Interviewer: What surface does this nanobody cover on its target, a DUF6894 family protein from Methylobacterium iners?

Designer: A patch where strands, loops and a helix meet, mixing hydrophobic side chains with charged ones. All the structures and binding effects we discuss are computed, and none is measured.

Interviewer: The target sequence is: MSQRFYFDLEKGLQTIRDYKGVEARDRYEAINEATAVLEKMRKIGVLPRNEEGWLLSIKDTSRVTLIRLPVMPRVPATA

The starting nanobody is: DVQLVESGGGVVQPGGSLRLSCVASGYPVLNFVIGWYRQAPGKEREKVAHISFSGNTKYADSAKGRFTISRDESKNTVYLQMNSLRPEDTAAYYCRAEDLFRDESYWGQGTLVTVSS

Structure prediction before any mutation:
Amino acid sequence: MSQRFYFDLEKGLQTIRDYKGVEARDRYEAINEATAVLEKMRKIGVLPRNEEGWLLSIKDTSRVTLIRLPVMPRVPATA
Amino acid sequence: DVQLVESGGGVVQPGGSLRLSCVASGYPVLNFVIGWYRQAPGKEREKVAHISFSGNTKYADSAKGRFTISRDESKNTVYLQMNSLRPEDTAAYYCRAEDLFRDESYWGQGTLVTVSS
């Protein structure tokens, strides 16, 4: 049984809403698809440079946020 | 669902300027990477510029320094300001909206730019 998930882009109070959503079996498949979206965006050069604070928010059918992924991964300060 | 309408093309002398407009309907322009492409007769369509949701821009080498892509969210419109036009810029210019969240894109019908002396 599939569910509909939404991938919103967020920075502070700004939200770019995913109005269409995506069908996925569960949250784990939705997270995999969100990761692929970010990798595509990086390859085509559309992602913001570091320090801009954009997050990709994965939301369930009720638009409840399940997880937030940084759009530009940061090098951890302790790494 | 998404429709793109280009305008602003025309005939201009070398060294002249034109501003192209791409008006989007259906969804906000921020939901897309908006790009301008062109196709000269007998040639393949090539990317000219794009603007991302965050406002980051990228230009083809042939456009750098002469063309500027910009966006007006209140009018749901993306522009291409073309300065210092050359005969080799003669082409049909197309707006493309690439969905941020899925592998879907939309094209306008194009607007013709002719640069001739």
């Amino acid at each position: 049984m599939s569910q509909r998930f939404y991938f919103d882009l967020e920075k502070g109070l700004q939200t770019i809403r995913d109005y269409k959503g995506v069908e996925a079996r569960d949250r784990y498949e939705a997270i995999n698809e969100a990761t692929a979206v970010l990798e595509k965006m990086r390859k085509i050069g559309v992602l913001p440079r570091n320090e801009e604070g954009w997050l990709l928010s994965i939301k369930d059918t009720s638009r409840v946020t399940l997880i937030r992924l940084p759009v530009m991964p940061r090098v951890p300060a302790t790494a | 669902d998404v429709q793109l309408v280009e305008s602003g093309g025309g005939v201009v002398q070398p060294g002249g300027s034109l501003r192209l407009s791409c008006v989007a309907s259906g969804y906000p322009v921020l939901n897309f990477v908006i790009g301008w492409y062109r196709q000269a007769p007998g040639k393949e369509r090539e990317k000219v510029a794009h603007i991302s949701f965050s406002g980051n821009t990228k230009y083809a080498d042939s456009a750098k320094g002469r063309f500027t892509i910009s966006r007006d969210e209140s009018k749901n419109t993306v522009y291409l300001q073309m300065n210092s036009l050359r005969p080799e810029d003669t082409a049909a210019y197309y707006c493309r909206a690439e969905d941020l969240f899925r592998d879907e894109s939309y094209w306008g019908q194009g607007t013709l730019v002719t640069v001739s002396s």

Numbering runs sequentially along each chain, without an antibody scheme. In the binder's CDR3, Arg102 forms a salt bridge with target Asp18, lies against Lys20, and hydrogen-bonds with Gly21 and Lys40. Is R102K tolerated without loss of affinity?

Designer: No, the predicted loss is large, and no reliable bound structure emerges. Lysine keeps the charge, so arginine's broad guanidinium group, with its several hydrogen-bond donors, probably matters. The starting sequence remains the working design.

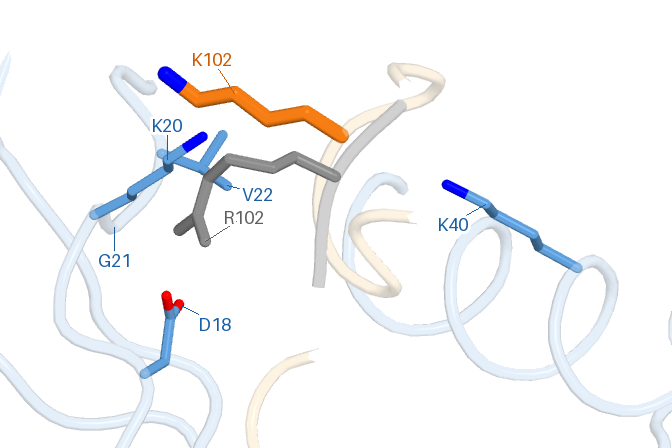
R102K beside target Asp18, Lys20, Gly21 and Lys40, with the old side chain gray, the new one orange and target residues blue. These views use one predicted model apiece and draw its polar contacts as dashes; the text goes by what most predictions agree on, which may be fewer bonds.

Interviewer: Binder Asn56 in CDR2 touches target Leu47 and Pro48, Phe101 packs against Phe7, Leu9, Asp18 and Leu56, and Tyr106 hydrogen-bonds to Lys20. Does N56V/F101L/Y106L tighten or loosen binding?

Designer: It loosens it in the model. Val56 only grazes the target, Leu106 has no lasting contact, and Leu101 reaches target Phe7, Asp18 and Val37 but misses Leu9 and Leu56. Any of these mutations could be responsible.

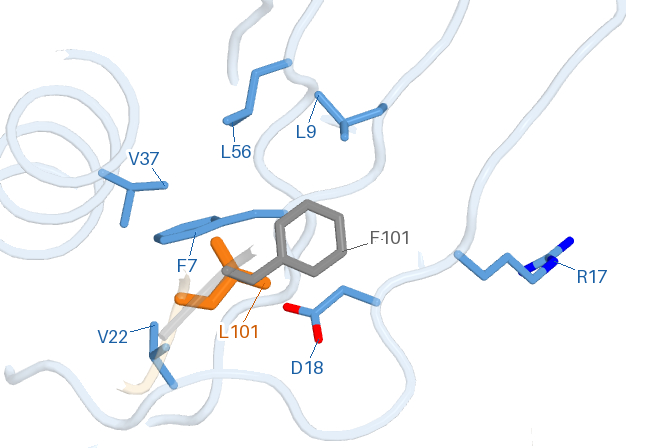
F101L with target Phe7, Leu9, Asp18, Val37 and Leu56.

Interviewer: Binder Glu104, in CDR3, forms a salt bridge with target Lys20. Does E104R leave binding increased, decreased or unchanged?

Designer: Decreased, by prediction. Arg104 finds no stable partner, and binder Glu98 loses its salt bridge to target Lys40. A positive charge probably sits poorly near these lysines.

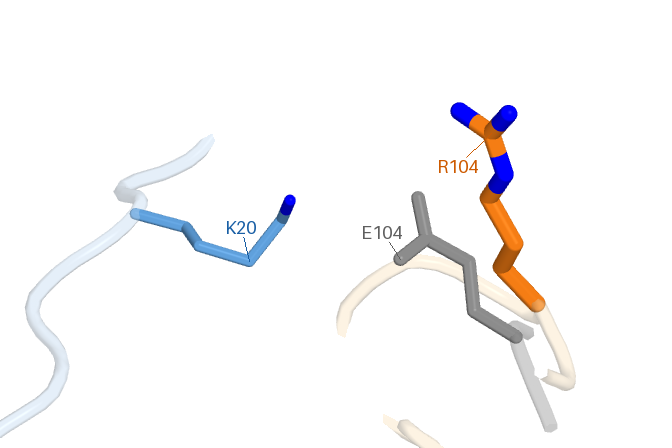
E104R with target Lys20.

Interviewer: Binder Tyr27, in CDR1, rests on target Tyr19 and Lys20, and Arg102 and Glu104 also meet that loop. Is Y27T/R102I/E104Y affinity-enhancing, affinity-reducing or neutral?

Designer: Strongly affinity-reducing in the calculation, with no dependable pose. Losing Arg102 could be enough, given the lysine result, but the mutations aren't separated here.

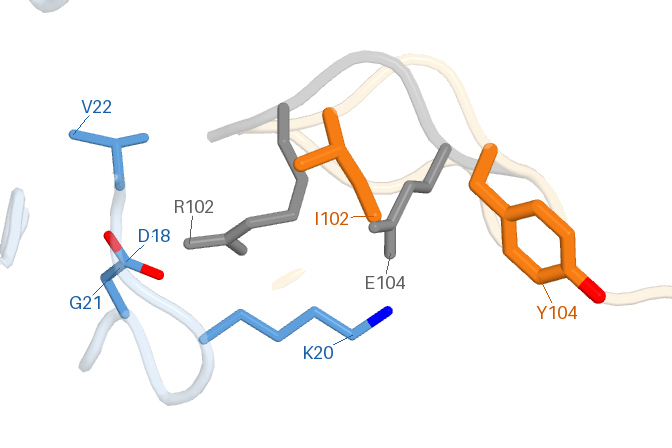
R102I and E104Y with target Asp18, Lys20 and Gly21.

Interviewer: Y27F removes just the hydroxyl from that ring on target Tyr19 and Lys20. Is it tolerated?

Designer: No, predicted affinity falls. Phe27 packs against the same residues, so the contacts don't explain the loss. Perhaps this position prefers a polar tip.

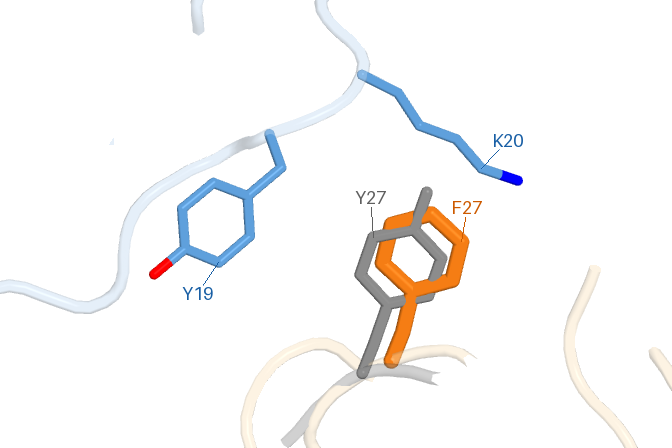
Y27F with target Tyr19 and Lys20.

Interviewer: With Y27R replacing the same ring, is binding tightened or loosened?

Designer: Seemingly neither, in the model. Arg27 leaves target Tyr19 but still lies along Lys20, despite their like charges, while binder Phe101 slips off target Leu9. The ring appears dispensable, and we keep tyrosine.

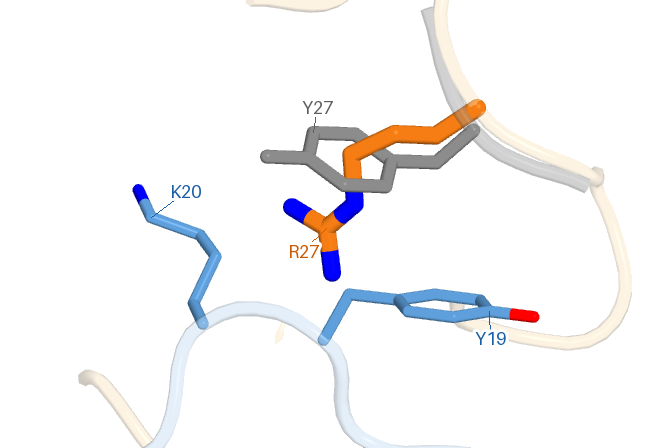
Y27R with target Tyr19 and Lys20.

Interviewer: Back to binder Phe101, among target Phe7, Leu9, Asp18 and Leu56. How would you classify the effect of F101E on binding?

Designer: As a sharp predicted decrease, with no credible complex. Glutamate would put a charge in a largely hydrophobic pocket, next to the target's negative Asp18, which is probably costly on both counts.

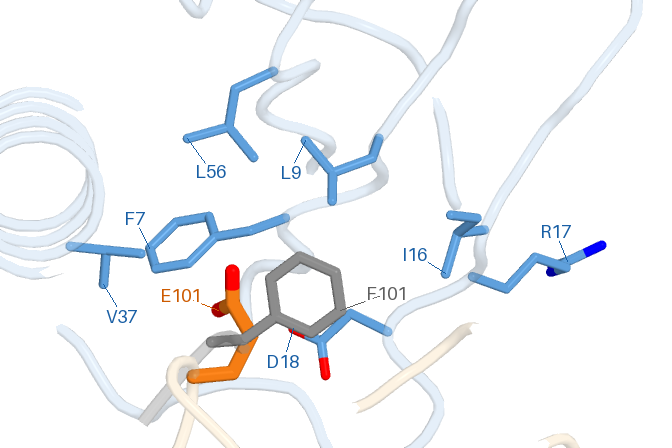
F101E laid onto the earlier design's pose, with target Phe7, Leu9, Asp18 and Leu56.

Interviewer: In CDR2, binder Phe53 packs against target Leu9, Ile16 and Trp54. Does F53K enhance affinity, reduce it or leave it alone?

Designer: It is predicted to reduce it. Lys53 keeps target Leu9 and Ile16 but loses Trp54, and binder Leu30, Ser52 and Glu98 give up contacts too. A flexible, charged chain seems a poor substitute for a ring on this greasy patch.

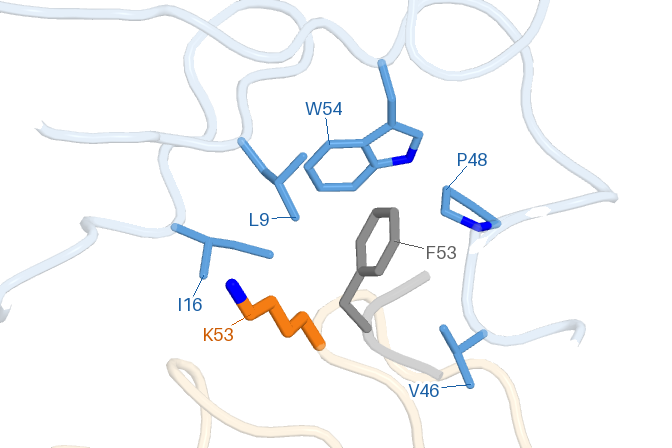
F53K with target Leu9, Ile16 and Trp54.

Interviewer: Binder Glu98, in CDR3, has that salt bridge to target Lys40. Is E98W tolerated without loss of affinity?

Designer: Yes, and predicted affinity even improves. Trp98 packs against Lys40 and Ile44 on the target's helix. Binder Tyr27 gains a hydrogen bond to the backbone of target Tyr19, while Glu104 loses its bridge to Lys20. Covering the helix's nonpolar surface apparently outweighs exposed charge pairs. This becomes the working design.

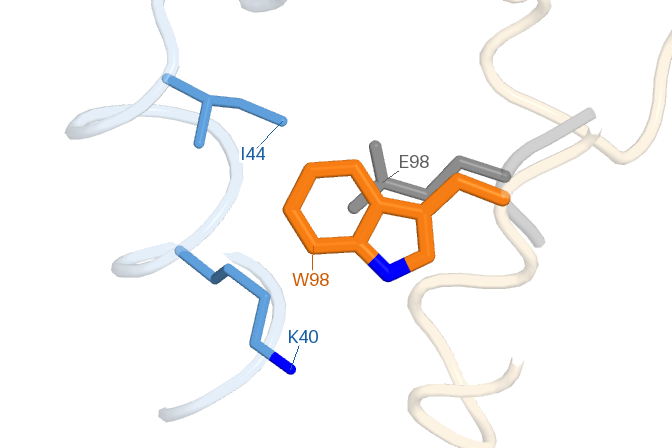
E98W with target Lys40 and Ile44.

Interviewer: Binder Leu30 in CDR1 now touches target Ile16, Ser54 touches target Trp54, and Asn56 hydrogen-bonds to the backbone of Leu47. Does L30Y/S54K/N56D tighten or loosen binding?

Designer: It loosens it greatly, by prediction, leaving no trustworthy pose. Extra bulk or the new charges might disrupt the fit, but I can't single out one mutation.

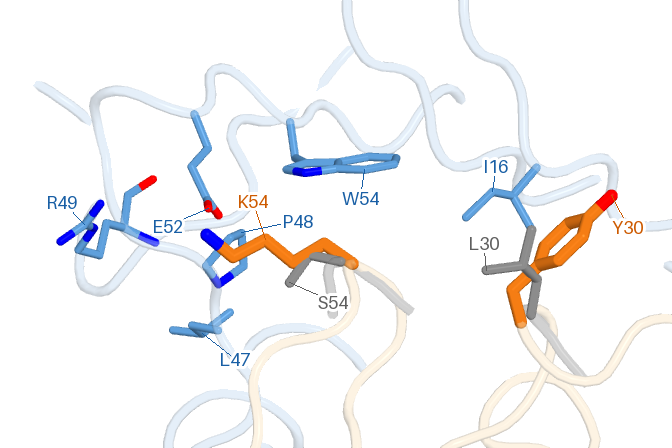
S54K and L30Y laid onto the earlier design's pose, with target Ile16, Leu47, Pro48 and Trp54.

Interviewer: N56F alone gives up that hydrogen bond to target Leu47. Is binding increased, decreased or unchanged?

Designer: Increased, in the model. Phe56 lies across the target loop from Gly45 to Pro48. Neighboring contacts rearrange, with binder His50 now hydrogen-bonding to the backbone of Gly45 and Phe53 reaching Val46. A broad ring probably covers this loop better than asparagine does, or valine did. N56F joins E98W in the working design.

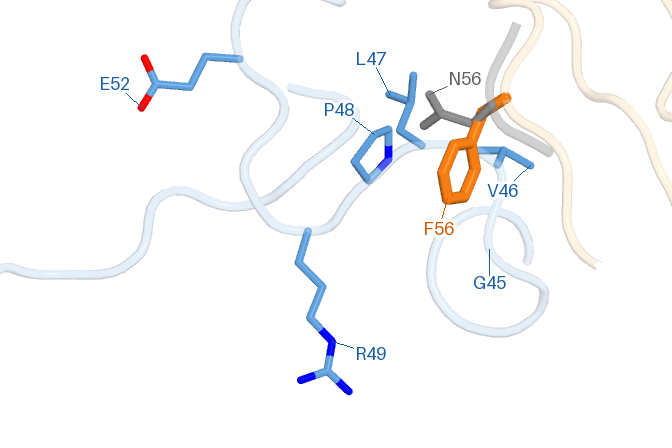
N56F with target Gly45, Val46, Leu47 and Pro48.

Interviewer: Binder Phe32, in CDR1, has no persistent contact with the target. Is F32L enhancing, reducing or neutral?

Designer: Strongly reducing for predicted affinity. Leu32 makes no steady contact either, yet binder Tyr27 lets go of target Tyr19, and His50 loses its bond to Gly45. I infer that Phe32 supports the binding loops from within.

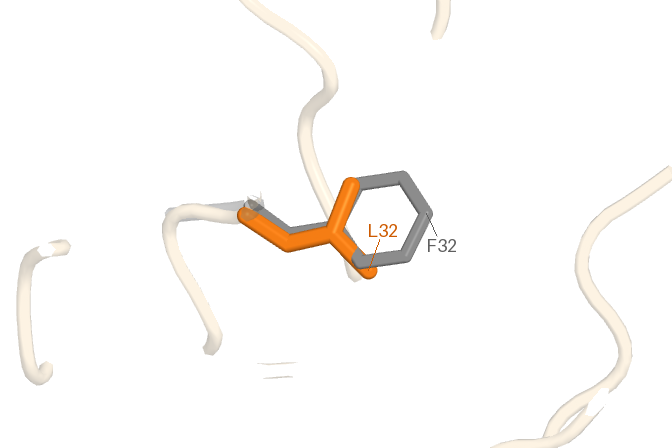
F32L, with no target residue close enough to be drawn.

Interviewer: Binder Ser54 currently hydrogen-bonds to the backbone of target Val46 and touches Trp54. Is S54P tolerated?

Designer: No, some affinity is expected to go. Pro54 trades those contacts for target Pro48, and binder Phe53 and Phe56 lose Val46 and Gly45 respectively. Proline can't donate a hydrogen bond, and its rigidity may reshape CDR2.

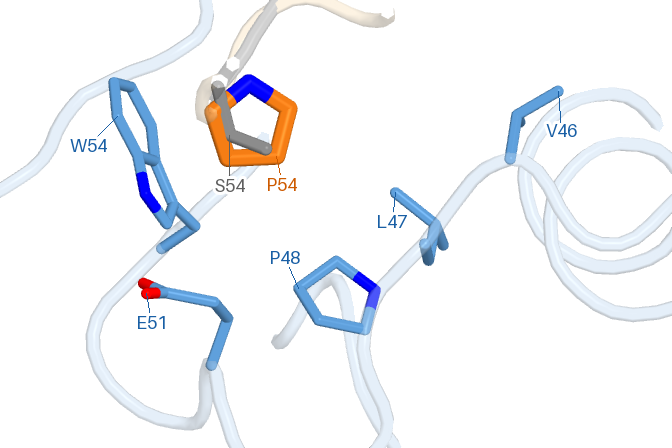
S54P with target Val46, Pro48 and Trp54.

Interviewer: Binder Ser52 also hydrogen-bonds to the backbone of target Val46 and packs against it. With S52A, is binding tighter or looser?

Designer: Apparently neither, as computed. Ala52 keeps the packing, and binder Ser54 picks up target Leu47. The hydroxyl seems to add little, and the working design stays as it is.

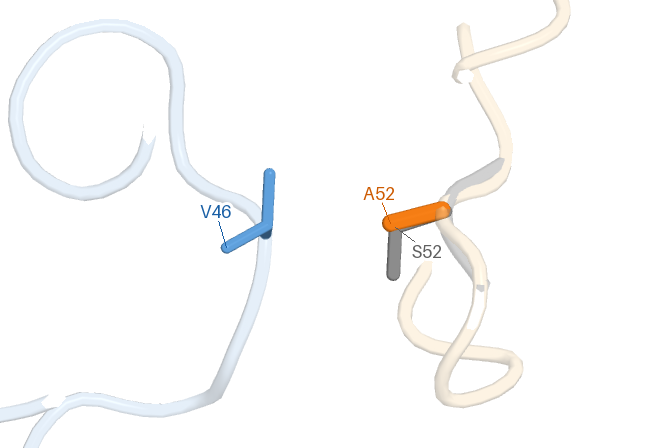
S52A with target Val46.

Interviewer: Binder Leu30 rests on target Ile16, His50 in CDR2 bonds to the backbone of Gly45, and Ser52 meets Val46. How do you classify L30I/H50Y/S52A?

Designer: Predicted binding is increased. Ile30 and Ala52 keep the packing, while Tyr50 hydrogen-bonds to the backbone of both target Ile44 and Gly45. Binder Tyr27 also gains a bond to the backbone of target Lys20. Tyrosine's longer reach may help, and S52A alone was neutral, but no mutation can claim the gain individually. All of them enter the working design.

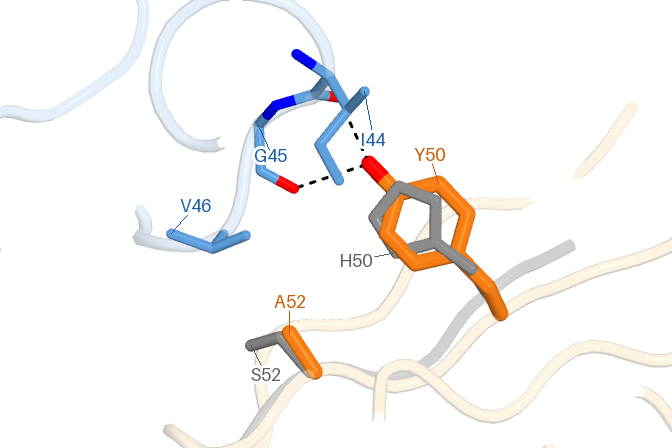
H50Y and S52A with target Ile44, Gly45 and Val46.

Interviewer: Binder Tyr27 now hydrogen-bonds to target Asp18 and to the backbone of Tyr19 and Lys20, while packing on the latter pair. Is Y27E enhancing, reducing or neutral?

Designer: Neutral in the prediction. Glu27 lies against target Lys20 and forms a salt bridge with it, and binder Asp99 pairs with that lysine too. These charge pairs may offset the lost contacts. Tyrosine stays.

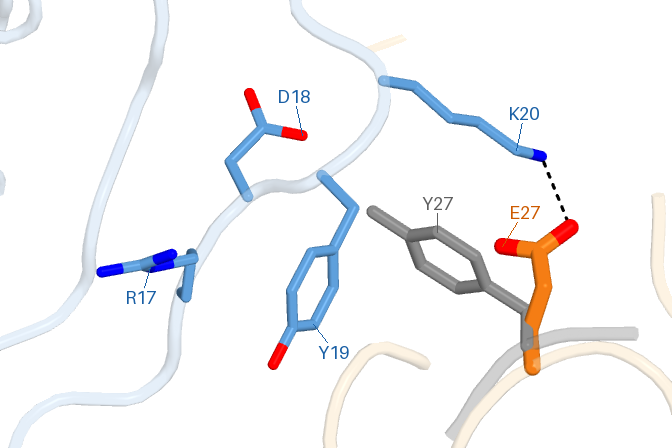
Y27E with target Asp18, Tyr19 and Lys20.

Interviewer: Binder Ile30 sits on target Ile16, Tyr50 bonds to Ile44 and Gly45, and Phe56 covers Gly45 through Pro48. Is I30E/Y50H/F56A tolerated?

Designer: No, computed affinity drops steeply. Glu30 and His50 hardly reach the target, Ala56 retains only Leu47 and Pro48, and binder Tyr27 loses its hydrogen bonds. Several anchors appear to weaken together, so the blame can't be divided.

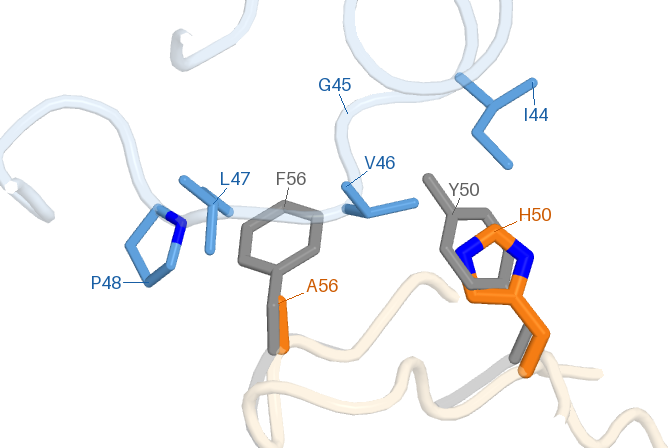
F56A and Y50H with target Ile44 through Pro48.

Interviewer: Y50P alone replaces the tyrosine bonded to the backbone of target Ile44 and Gly45. Does that tighten or loosen binding?

Designer: It loosens it, going by the model. Pro50 makes no sustained contact. That fits a useful role for tyrosine, although proline could also distort the binder's strand.

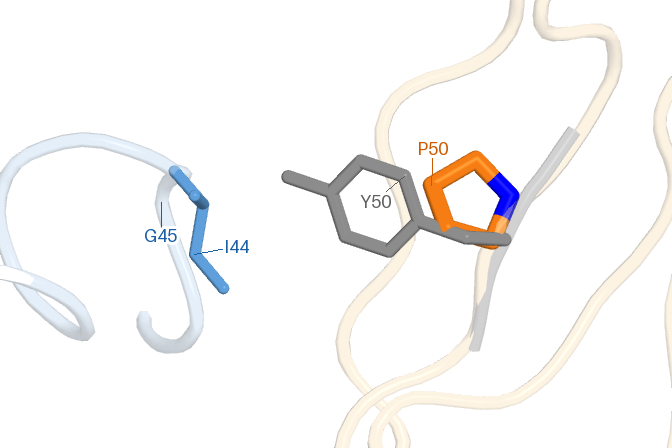
Y50P with target Ile44 and Gly45.

Interviewer: Which design comes out best overall?

Designer: The one carrying L30I/H50Y/S52A/N56F/E98W, which is predicted to bind far better than the start, with a confidently modelled interface. Its sequence is: DVQLVESGGGVVQPGGSLRLSCVASGYPVINFVIGWYRQAPGKEREKVAYIAFSGFTKYADSAKGRFTISRDESKNTVYLQMNSLRPEDTAAYYCRAWDLFRDESYWGQGTLVTVSS

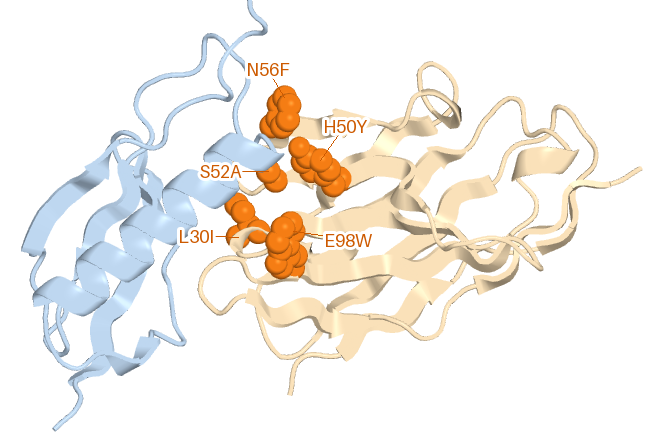
The whole final complex, with the target pale blue, the binder pale orange and side chains that differ from the start as orange spheres.

Interviewer: So what does this target want from a binder?

Designer: The predictions favor broad hydrophobic coverage with a precise polar anchor. Binder Phe101 fills the pocket around target Phe7, Leu9, Val37 and Leu56, and Phe53 covers Leu9, Ile16 and Trp54. Trp98 and Leu100 lie on the helix at Lys40 and Ile44, while Phe56 spans Gly45 through Pro48. The anchor is binder Arg102, at target Asp18 and Gly21, where even lysine falls short.

Around that core, they favor binder Tyr50 and Ser54 for hydrogen bonds to the target backbone, an aliphatic residue at 30, a small one at 52, and Phe32 as likely internal support. Position 27 accepts tyrosine, arginine or glutamate, but fares worse with phenylalanine. They argue against charges at binder positions 53 and 101, arginine at 104, and proline at 50 or 54.